Reading an antibody interface on an antitoxin

The target is an antitoxin from Actinomycetes, possibly just one domain of the protein. Its binding site is a mostly helical stretch that mixes hydrophobic and charged side chains.

Target sequence: MAVELGDAQRRLGELIERVNRDHTEIEIVSGSASAVLMSKAEYDALVETSYLLSSPANARRLMSALQSVRETATRRNDPSRAP

The starting binder is an antibody Fv: VH: QVQLVQSGAEVKKPGASVKVSCKASGYPLSSHFLSWVRQAPGQGLEWMGVIVSPDLILYAQKLQGRVTMTTDTSTSTAYMELRSLRSDDTAVYYCARNPRAAMDVWGQGTTVTVSS VL: DIQMTQSPSSLSASVGDRVTITCRASEDIGSDLSWYQQKPGKAPKLLIYAASTLQTGVPSRFSGSGSGTDFTLTISSLQPEDFATYYCQQSYDLFTFGQGTKLEIK

The predicted pose of the binder on its target:
């Protein structure tokens, strides 16, 4: 969702509440420049995830865990596995 | 300000389960990873697992299949459940906030005693 | 799994001594190492993270050094409140603690 700077200035309190409530980000556009508004909790979580991924071994652990979830979902939807 | 407060001591029989709670205050529980660590009497620290997100938990291989870690964001509370308890699961169980892969804030500990 | 081996397992020292505790990783962990202090009946307390970065509120007599496989915690002038057990912890491949080093009064 993109919001022009002037509108964002008028609605900043509402937009802060929205990003915290909905766990979404808002793009604030000013001419050719833009910024992202997001909750601090989500920003902190992103930084923590980035830190985990900076180690090749931890990145491998994370990718293996995500692959396991994906493979479970694929098996549930695979017609060849239906009784 | 940032605090982790754990549930009280538990006495269990072998084969039972235990569920320890860890209530976070002073920060959003979802903003940082949270680890569980245990310490048997007279022994060192043993990492059990980390909650990366509600949908992504990484467990110590030794405990895979016996442990479940969950969160309730509405109450800012994390949980660790250990099943099929054995006498060597007797320990103090800690939750710890795990930012940048270091455990900077710890709960007070929960003593779990498993005895017949 | 990455094993962390601390040396010594215990030591005795006097107030004012310079104390050095070492931690060795079974493989290269870069600088992904933290140090903790634990007193009897208490939760551990973070002292140092990223091998050498002092945690806020920790006295400057504590310092950490090393990278790769060999790491050192140094207490430059031992105080009465420093008698405790010290743990290192790697964070390169999940998390593993060393077995601990007990620092006792001489």
């Amino acid at each position: 969702m993109a919001v022009e700077l002037g509108d964002a200035q008028r609605r900043l309190g509402e937009l802060i509440e929205r990003v915290n409530r909905d766990h979404t980000e808002i793009e604030i556009v000013s001419g050719s420049a833009s910024a992202v508004l997001m909750s601090k909790a989500e920003y902190d979580a992103l930084v923590e995830t980035s830190y985990l991924l900076s180690s090749p071994a931890n990145a491998r652990r994370l990718m293996s865990a995500l692959q396991s979830v994906r493979e479970t979902a694929t098996r549930r939807n695979d017609p060849s596995r239906a009784p | 300000q940032v605090q982790l407060v754990q549930s009280g001591a538990e006495v269990k029989k072998p084969g039972a389960s235990v569920k320890v709670s860890c209530k976070a205050s002073g920060y959003p529980l979802s903003s940082h990873f949270l680890s569980w660590v245990r310490q048997a009497p007279g022994q060192g620290l043993e990492w059990m697992g980390v909650i990366v997100s509600p949908d992504l938990i990484l467990y110590a291989q030794k405990l895979q299949g016996r442990v479940t870690m969950t969160t309730d964001t509405s109450t800012s509370t994390a949980y660790m459940e250990l099943r099929s308890l054995r006498s060597d699961d007797t320990a103090v169980y800690y939750c710890a906030r795990n930012p940048r892969a270091a455990m900077d804030v710890w709960g007070q500990g929960t003593t779990v005693t498993v005895s017949s | 799994d990455i094993q962390m081996t601390q040396s010594p397992s215990s030591l005795s020292a006097s107030v004012g001594d310079r104390v050095t505790i070492t931690c060795r990783a079974s493989e290269d962990i870069g600088s992904d190492l933290s140090w903790y202090q634990q007193k009897p009946g208490k939760a551990p307390k973070l002292l140092i993270y990223a091998a050498s970065t002092l945690q806020t509120g920790v006295p400057s007599r504590f310092s950490g050094s090393g990278s790769g496989t060999d790491f050192t915690l140094t207490i430059s002038s031992l105080q009465p409140e420093d008698f405790a057990t010290y743990y290192c912890q790697q964070s390169y491949d999940l998390f593993t603690f060393g077995q601990g080093t007990k620092l006792e009064i001489k």

Numbering runs sequentially along each chain. All structures here are computed models, and all binding outcomes are predictions drawn from them, not measurements. Each round alters the incumbent, the best design so far, and is compared with it.

Q: How do heavy-chain P28L and light-chain D93Y together change affinity for the target?

A: They are predicted to lower it greatly. Heavy-chain Pro28 originally rests on target Ala41, while light-chain Asp93 touches Ala57 and forms a salt bridge with Arg61. The variant has no reliable modeled pose. Tyrosine cannot supply that charge pairing, but either substitution could be responsible.

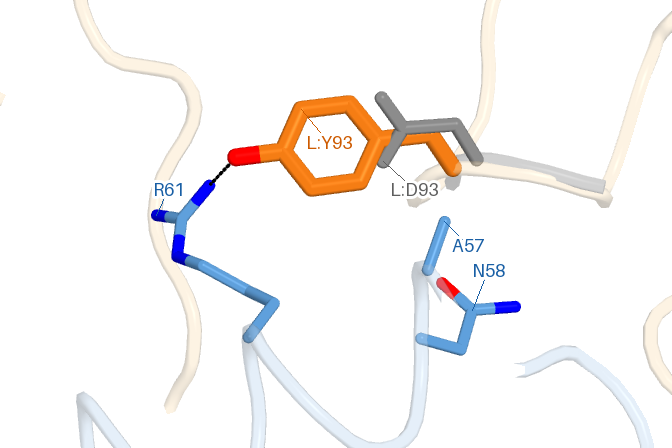
Light-chain D93Y near target Ala57, Asn58 and Arg61, with the old side chain gray, the new one orange and target residues blue. These views use one predicted model apiece and draw its polar contacts as dashes; the discussion ignores those that don't recur across predictions.

Q: What consequence does heavy-chain L56I have for binding?

A: Little or none is predicted, so the incumbent stays. Leucine lies against target Leu62, Ala65 and Leu66. Isoleucine gives up Ala65 but still meets both leucines, which apparently suffices on this hydrophobic patch.

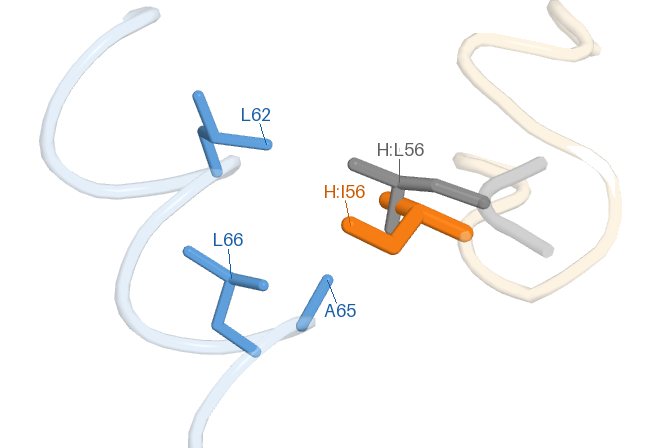
Heavy-chain L56I beside target Leu62, Ala65 and Leu66.

Q: Does the light-chain S91R variant retain, exceed or fall short of the incumbent's binding?

A: It roughly retains it in the model and is not adopted. Both residues hydrogen-bond to target Asn58 through their backbone, which may explain why the side chain matters little. Small gains elsewhere, including a salt bridge from light-chain Asp1 to target Arg61, bring no clear benefit.

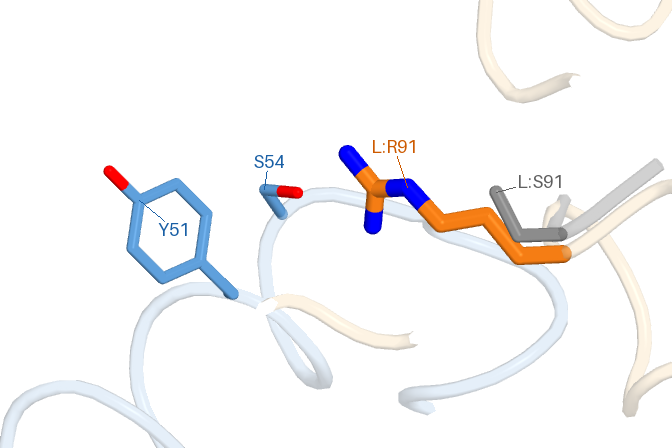
Light-chain S91R with target Tyr51 and Ser54.

Q: Weaker or stronger: the binder with heavy-chain S31W and V52L?

A: Weaker, by prediction. Heavy-chain Ser31 sits against target Ala41 and makes a backbone-to-backbone hydrogen bond with Ala45, while Val52 only grazes target Leu52. Both replacements are larger and might crowd the interface, but no trustworthy pose emerges to show this.

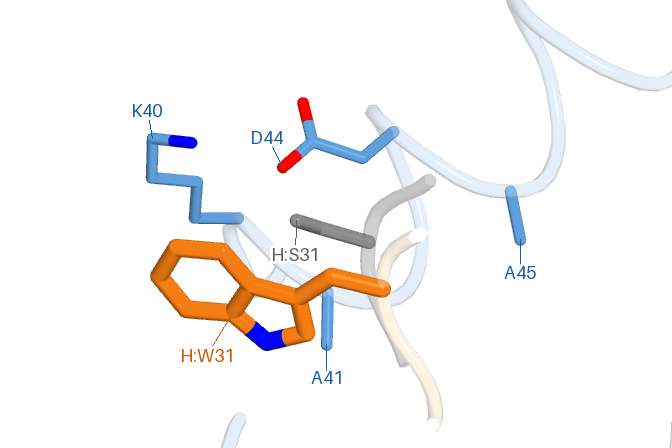
Heavy-chain S31W near target Lys40, Ala41, Asp44 and Ala45.

Q: How does heavy-chain S31R alone change affinity?

A: It probably lowers it, and again the model cannot place the binder with confidence. Serine's backbone bond to target Ala45 requires a close approach, which a long arginine may obstruct.

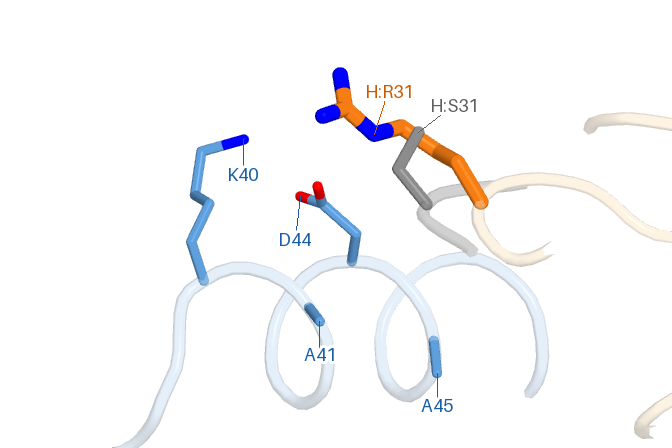
Heavy-chain S31R near target Lys40, Ala41, Asp44 and Ala45.

Q: What consequence does heavy-chain L56P have for binding?

A: Predicted binding is essentially unchanged, and leucine stays. Proline touches the same target residues: Leu62, Ala65 and Leu66. Together with the isoleucine result, this suggests that the patch accepts several nonpolar shapes.

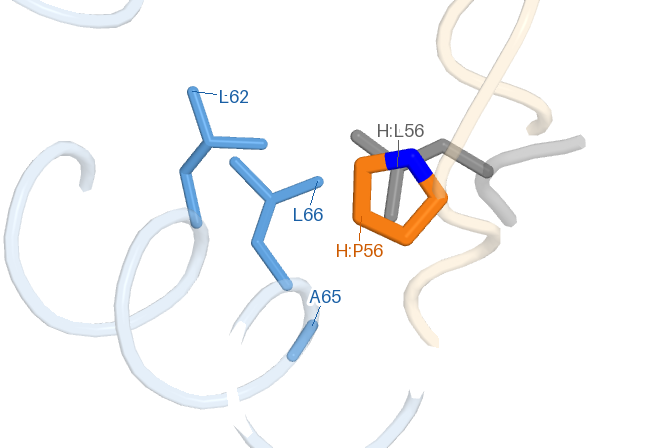
Heavy-chain L56P beside target Leu62, Ala65 and Leu66.

Q: Does heavy-chain A101N retain, exceed or fall short of the incumbent's binding?

A: It far exceeds it in the prediction and becomes the incumbent. Alanine merely leans on target Tyr51. Asparagine keeps that contact and adds a hydrogen bond to the Tyr51 backbone, the likely source of the gain. Meanwhile, heavy-chain His32 trades its hydrogen bond to target Glu48 for a packing contact.

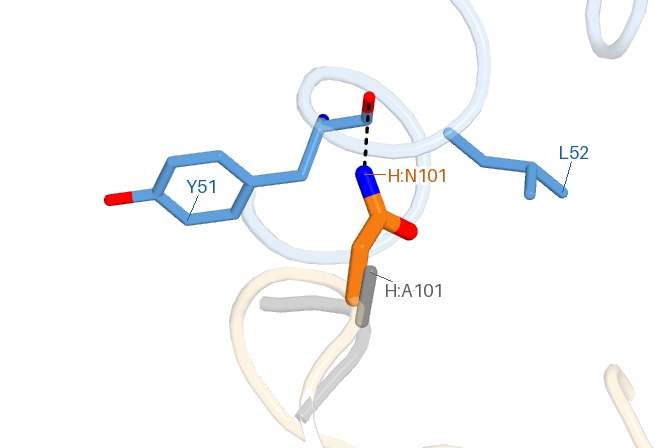
Heavy-chain A101N with target Tyr51 and Leu52.

Q: Weaker or stronger: the binder with light-chain L94Y?

A: Stronger, as modeled, and the substitution is carried forward. Like leucine, tyrosine bonds through its backbone to target Asn58 and lies against Arg61, but an aromatic ring may suit arginine's flat, charged end better. The heavy chain also gains contacts: Phe33 with target Thr49, Val52 with Leu62, and Leu58 with Arg61.

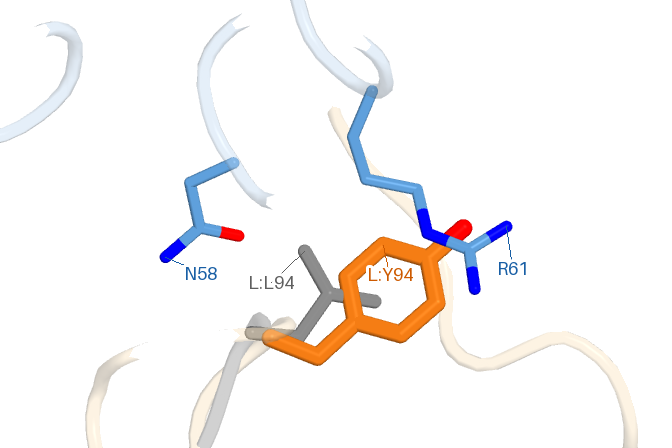
Light-chain L94Y with target Asn58 and Arg61.

Q: How do heavy-chain P28I and L58F change affinity?

A: Computed affinity drops sharply. Isoleucine keeps proline's contact with target Ala41, while phenylalanine keeps leucine's contact with Arg61 but exchanges Leu62 for Ala65. Heavy-chain Phe33, Val52 and Leu56 lose touch with target Thr49, Leu62 and Ala65, respectively. The fit seems to loosen, though neither substitution can be singled out.

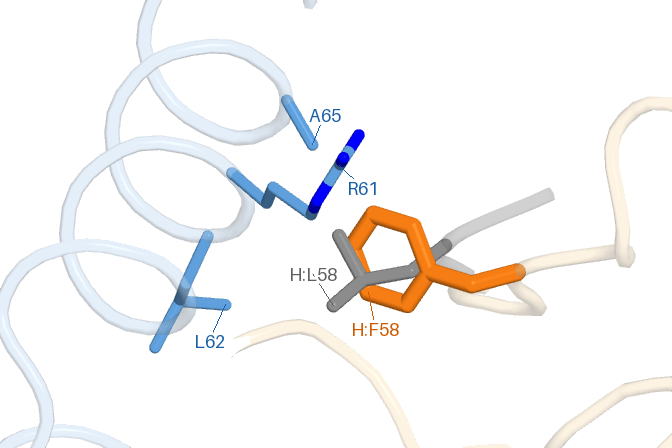
Heavy-chain L58F near target Arg61, Leu62 and Ala65.

Q: What consequence does light-chain Y94Q have for binding?

A: Binding is expected to become much weaker. Glutamine preserves the contacts with target Asn58 and Arg61, but heavy-chain Phe33 loses Thr49 and heavy-chain His32 returns from packing to hydrogen bonding with Glu48. Having tried leucine, tyrosine and glutamine here, we can infer that a broad ring seats the binder best.

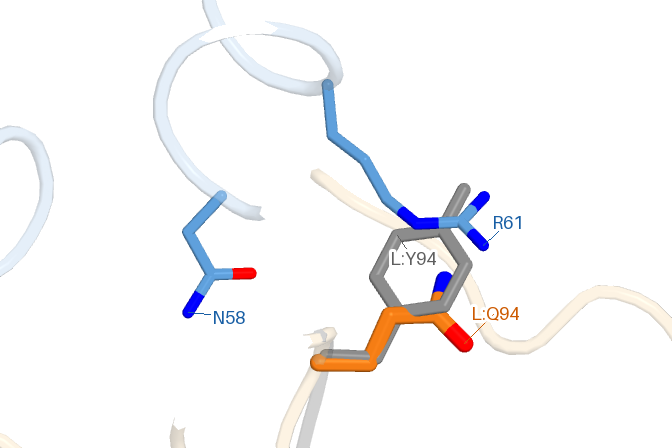
Light-chain Y94Q with target Asn58 and Arg61.

Q: Does the variant with heavy-chain S31F and light-chain D32S retain, exceed or fall short of the incumbent's binding?

A: It is predicted to fall far short, and its pose is uncertain. In the incumbent, heavy-chain Ser31 holds target Ala41 and Ala45, whereas light-chain Asp32 only brushes Ser55. Crowding at heavy-chain position 31 would agree with the earlier rounds, but the light-chain substitution may contribute.

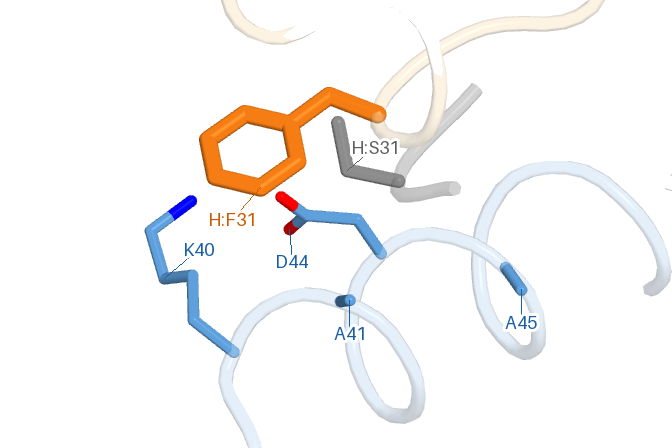
Heavy-chain S31F near target Lys40, Ala41, Asp44 and Ala45.

Q: Weaker or stronger: the binder with heavy-chain V52Y?

A: Much weaker, according to the model. Valine fits against target Leu62, while the tyrosine variant yields no dependable pose. The space probably suits a compact side chain, consistent with the loss seen in the pair that included leucine here.

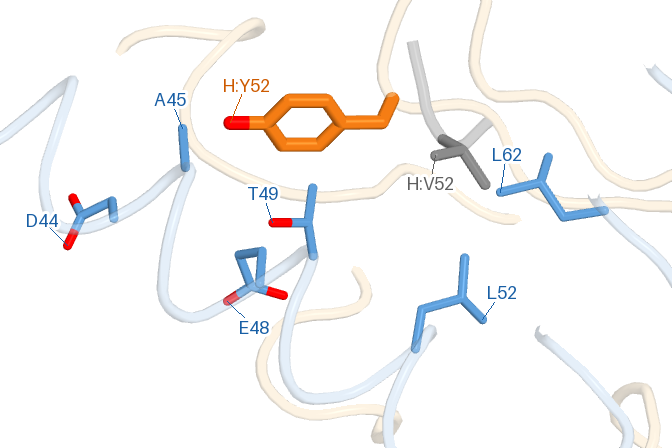
Heavy-chain V52Y among target Asp44, Ala45, Glu48, Thr49, Leu52 and Leu62.

Q: How does heavy-chain F33W change affinity?

A: It probably lowers it a great deal. Phenylalanine nestles against target Glu48, Thr49 and Leu52, and with tryptophan no convincing complex is found. Both are aromatic, so the larger double ring is a plausible cause.

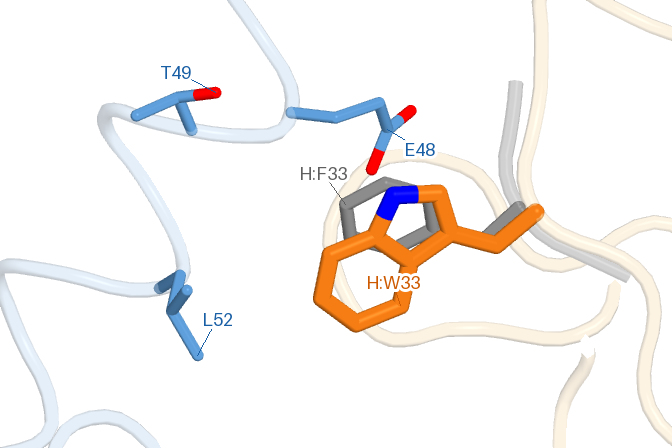
Heavy-chain F33W with target Glu48, Thr49 and Leu52.

Q: What consequence do heavy-chain L58E and P99Y have for binding?

A: Hardly any is predicted, and neither is kept. Glutamate only skims target Arg61 and Ala65, giving up leucine's packing without forming a salt bridge. Tyrosine, like proline, scarcely reaches target Glu48. Gains and losses elsewhere may cancel: heavy-chain Arg100 forms a salt bridge with Glu48, heavy-chain Val52 leaves Leu62, and light-chain Tyr94 replaces its neighbor Phe95 against target Leu52.

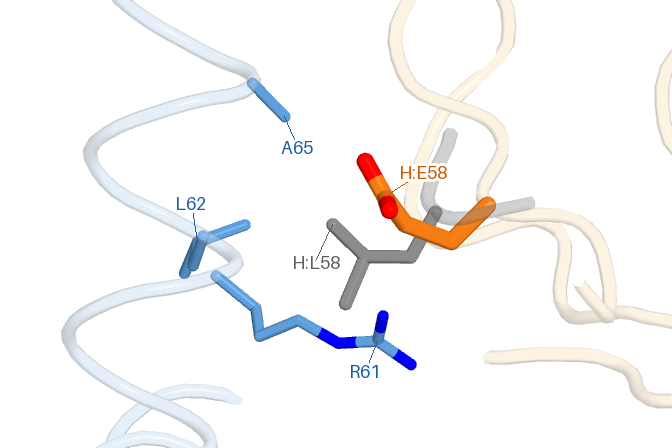
Heavy-chain L58E near target Arg61, Leu62 and Ala65.

Q: Does light-chain Y92F retain, exceed or fall short of the incumbent's binding?

A: Its modeled binding falls short. Phenylalanine keeps tyrosine's backbone hydrogen bonds to target Ser55 and Asn58 and its packing along Ser55, Pro56 and Ala57. Only a hydroxyl is removed, and the contacts do not explain why that matters.

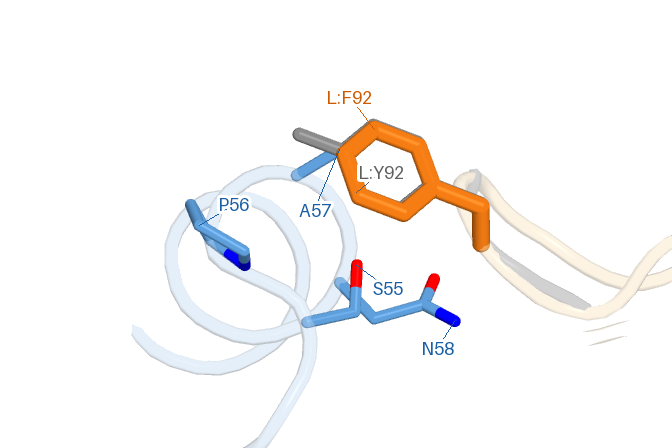
Light-chain Y92F along target Ser55, Pro56, Ala57 and Asn58.

Q: Weaker or stronger: the binder with light-chain D93S?

A: Far weaker, the model predicts. Aspartate's salt bridge with target Arg61 becomes a simple hydrogen bond, and the contact with Ala57 disappears. The negative charge appears important, which also fits the loss seen when D93Y was part of a pair.

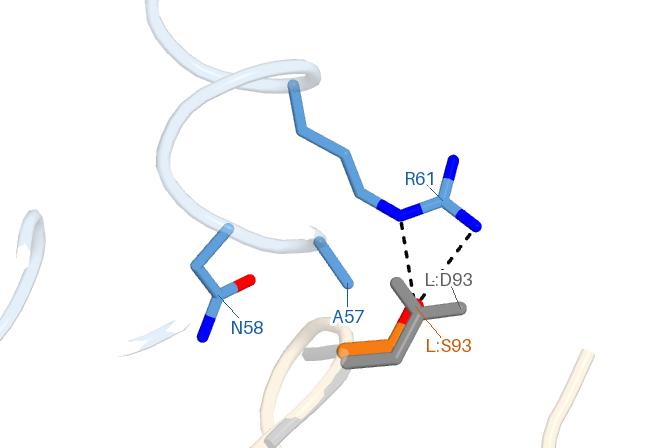
Light-chain D93S with target Ala57, Asn58 and Arg61.

Q: How do heavy-chain P99K and light-chain D32F change affinity?

A: They probably raise it, and both enter the incumbent. Lysine, like the proline it replaces, makes only marginal contact with target Glu48. Phenylalanine lies across target Ser54 and Ser55, where aspartate hardly reached Ser55. The added packing could help, as could a more positive charge near Glu48, but neither substitution is tested alone.

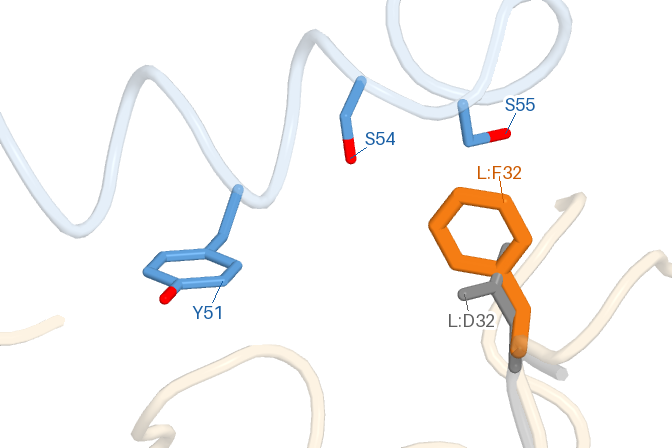
Light-chain D32F with target Tyr51, Ser54 and Ser55.

Q: What consequence does light-chain S91E have for binding?

A: Predicted binding stays about the same, and serine remains. The backbone hydrogen bond to target Asn58 persists. Since arginine and glutamate are both tolerated, side-chain charge seems to matter little here.

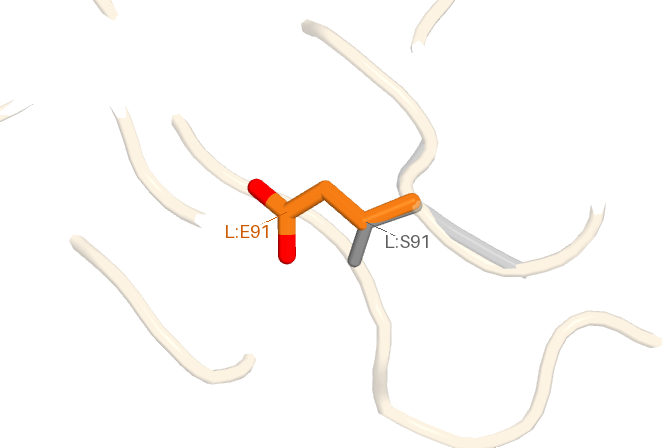
Light-chain S91E, with no target residue close enough to be drawn.

The best design overall carries heavy-chain P99K and A101N with light-chain D32F and L94Y. Its modeled interface is confident, and it is predicted to bind far better than the starting antibody.

Final sequence: VH: QVQLVQSGAEVKKPGASVKVSCKASGYPLSSHFLSWVRQAPGQGLEWMGVIVSPDLILYAQKLQGRVTMTTDTSTSTAYMELRSLRSDDTAVYYCARNKRNAMDVWGQGTTVTVSS VL: DIQMTQSPSSLSASVGDRVTITCRASEDIGSFLSWYQQKPGKAPKLLIYAASTLQTGVPSRFSGSGSGTDFTLTISSLQPEDFATYYCQQSYDYFTFGQGTKLEIK

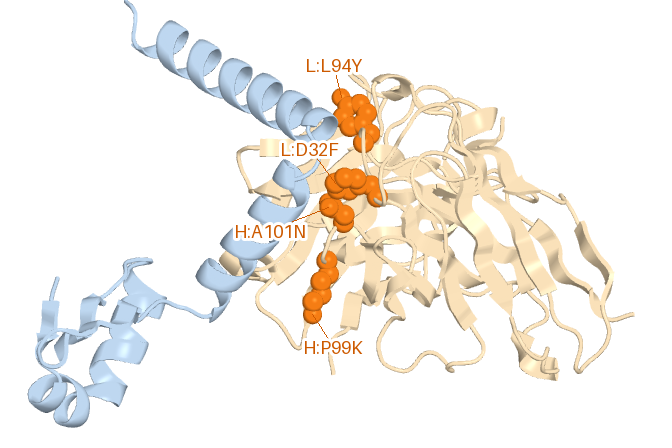
The final complex, with the target pale blue, the binder pale orange and side chains that differ from the start as orange spheres.

In the heavy chain, the predictions favor asparagine at 101 to bond with the backbone of target Tyr51, and phenylalanine at 33 against Glu48, Thr49 and Leu52. They favor small residues at heavy-chain 31, beside target Ala41 and Ala45, and at heavy-chain 52, beside Leu62. Heavy-chain 56 covers target Leu62 and Leu66 about equally well with leucine, isoleucine or proline.

In the light chain, they favor backbone hydrogen bonds from positions 91, 92 and 94 to target Asn58, with tyrosine at 92 and considerable freedom at 91. Target Arg61 is best met by aspartate at light-chain 93 and tyrosine at 94. Light-chain Phe32 over target Ser54 and Ser55 is supported only in combination with heavy-chain Lys99.

The predictions weigh against enlarging heavy-chain 31, 33 or 52, combining heavy-chain P28I with L58F, removing the charge at light-chain 93, or giving up either light-chain tyrosine at 92 or 94.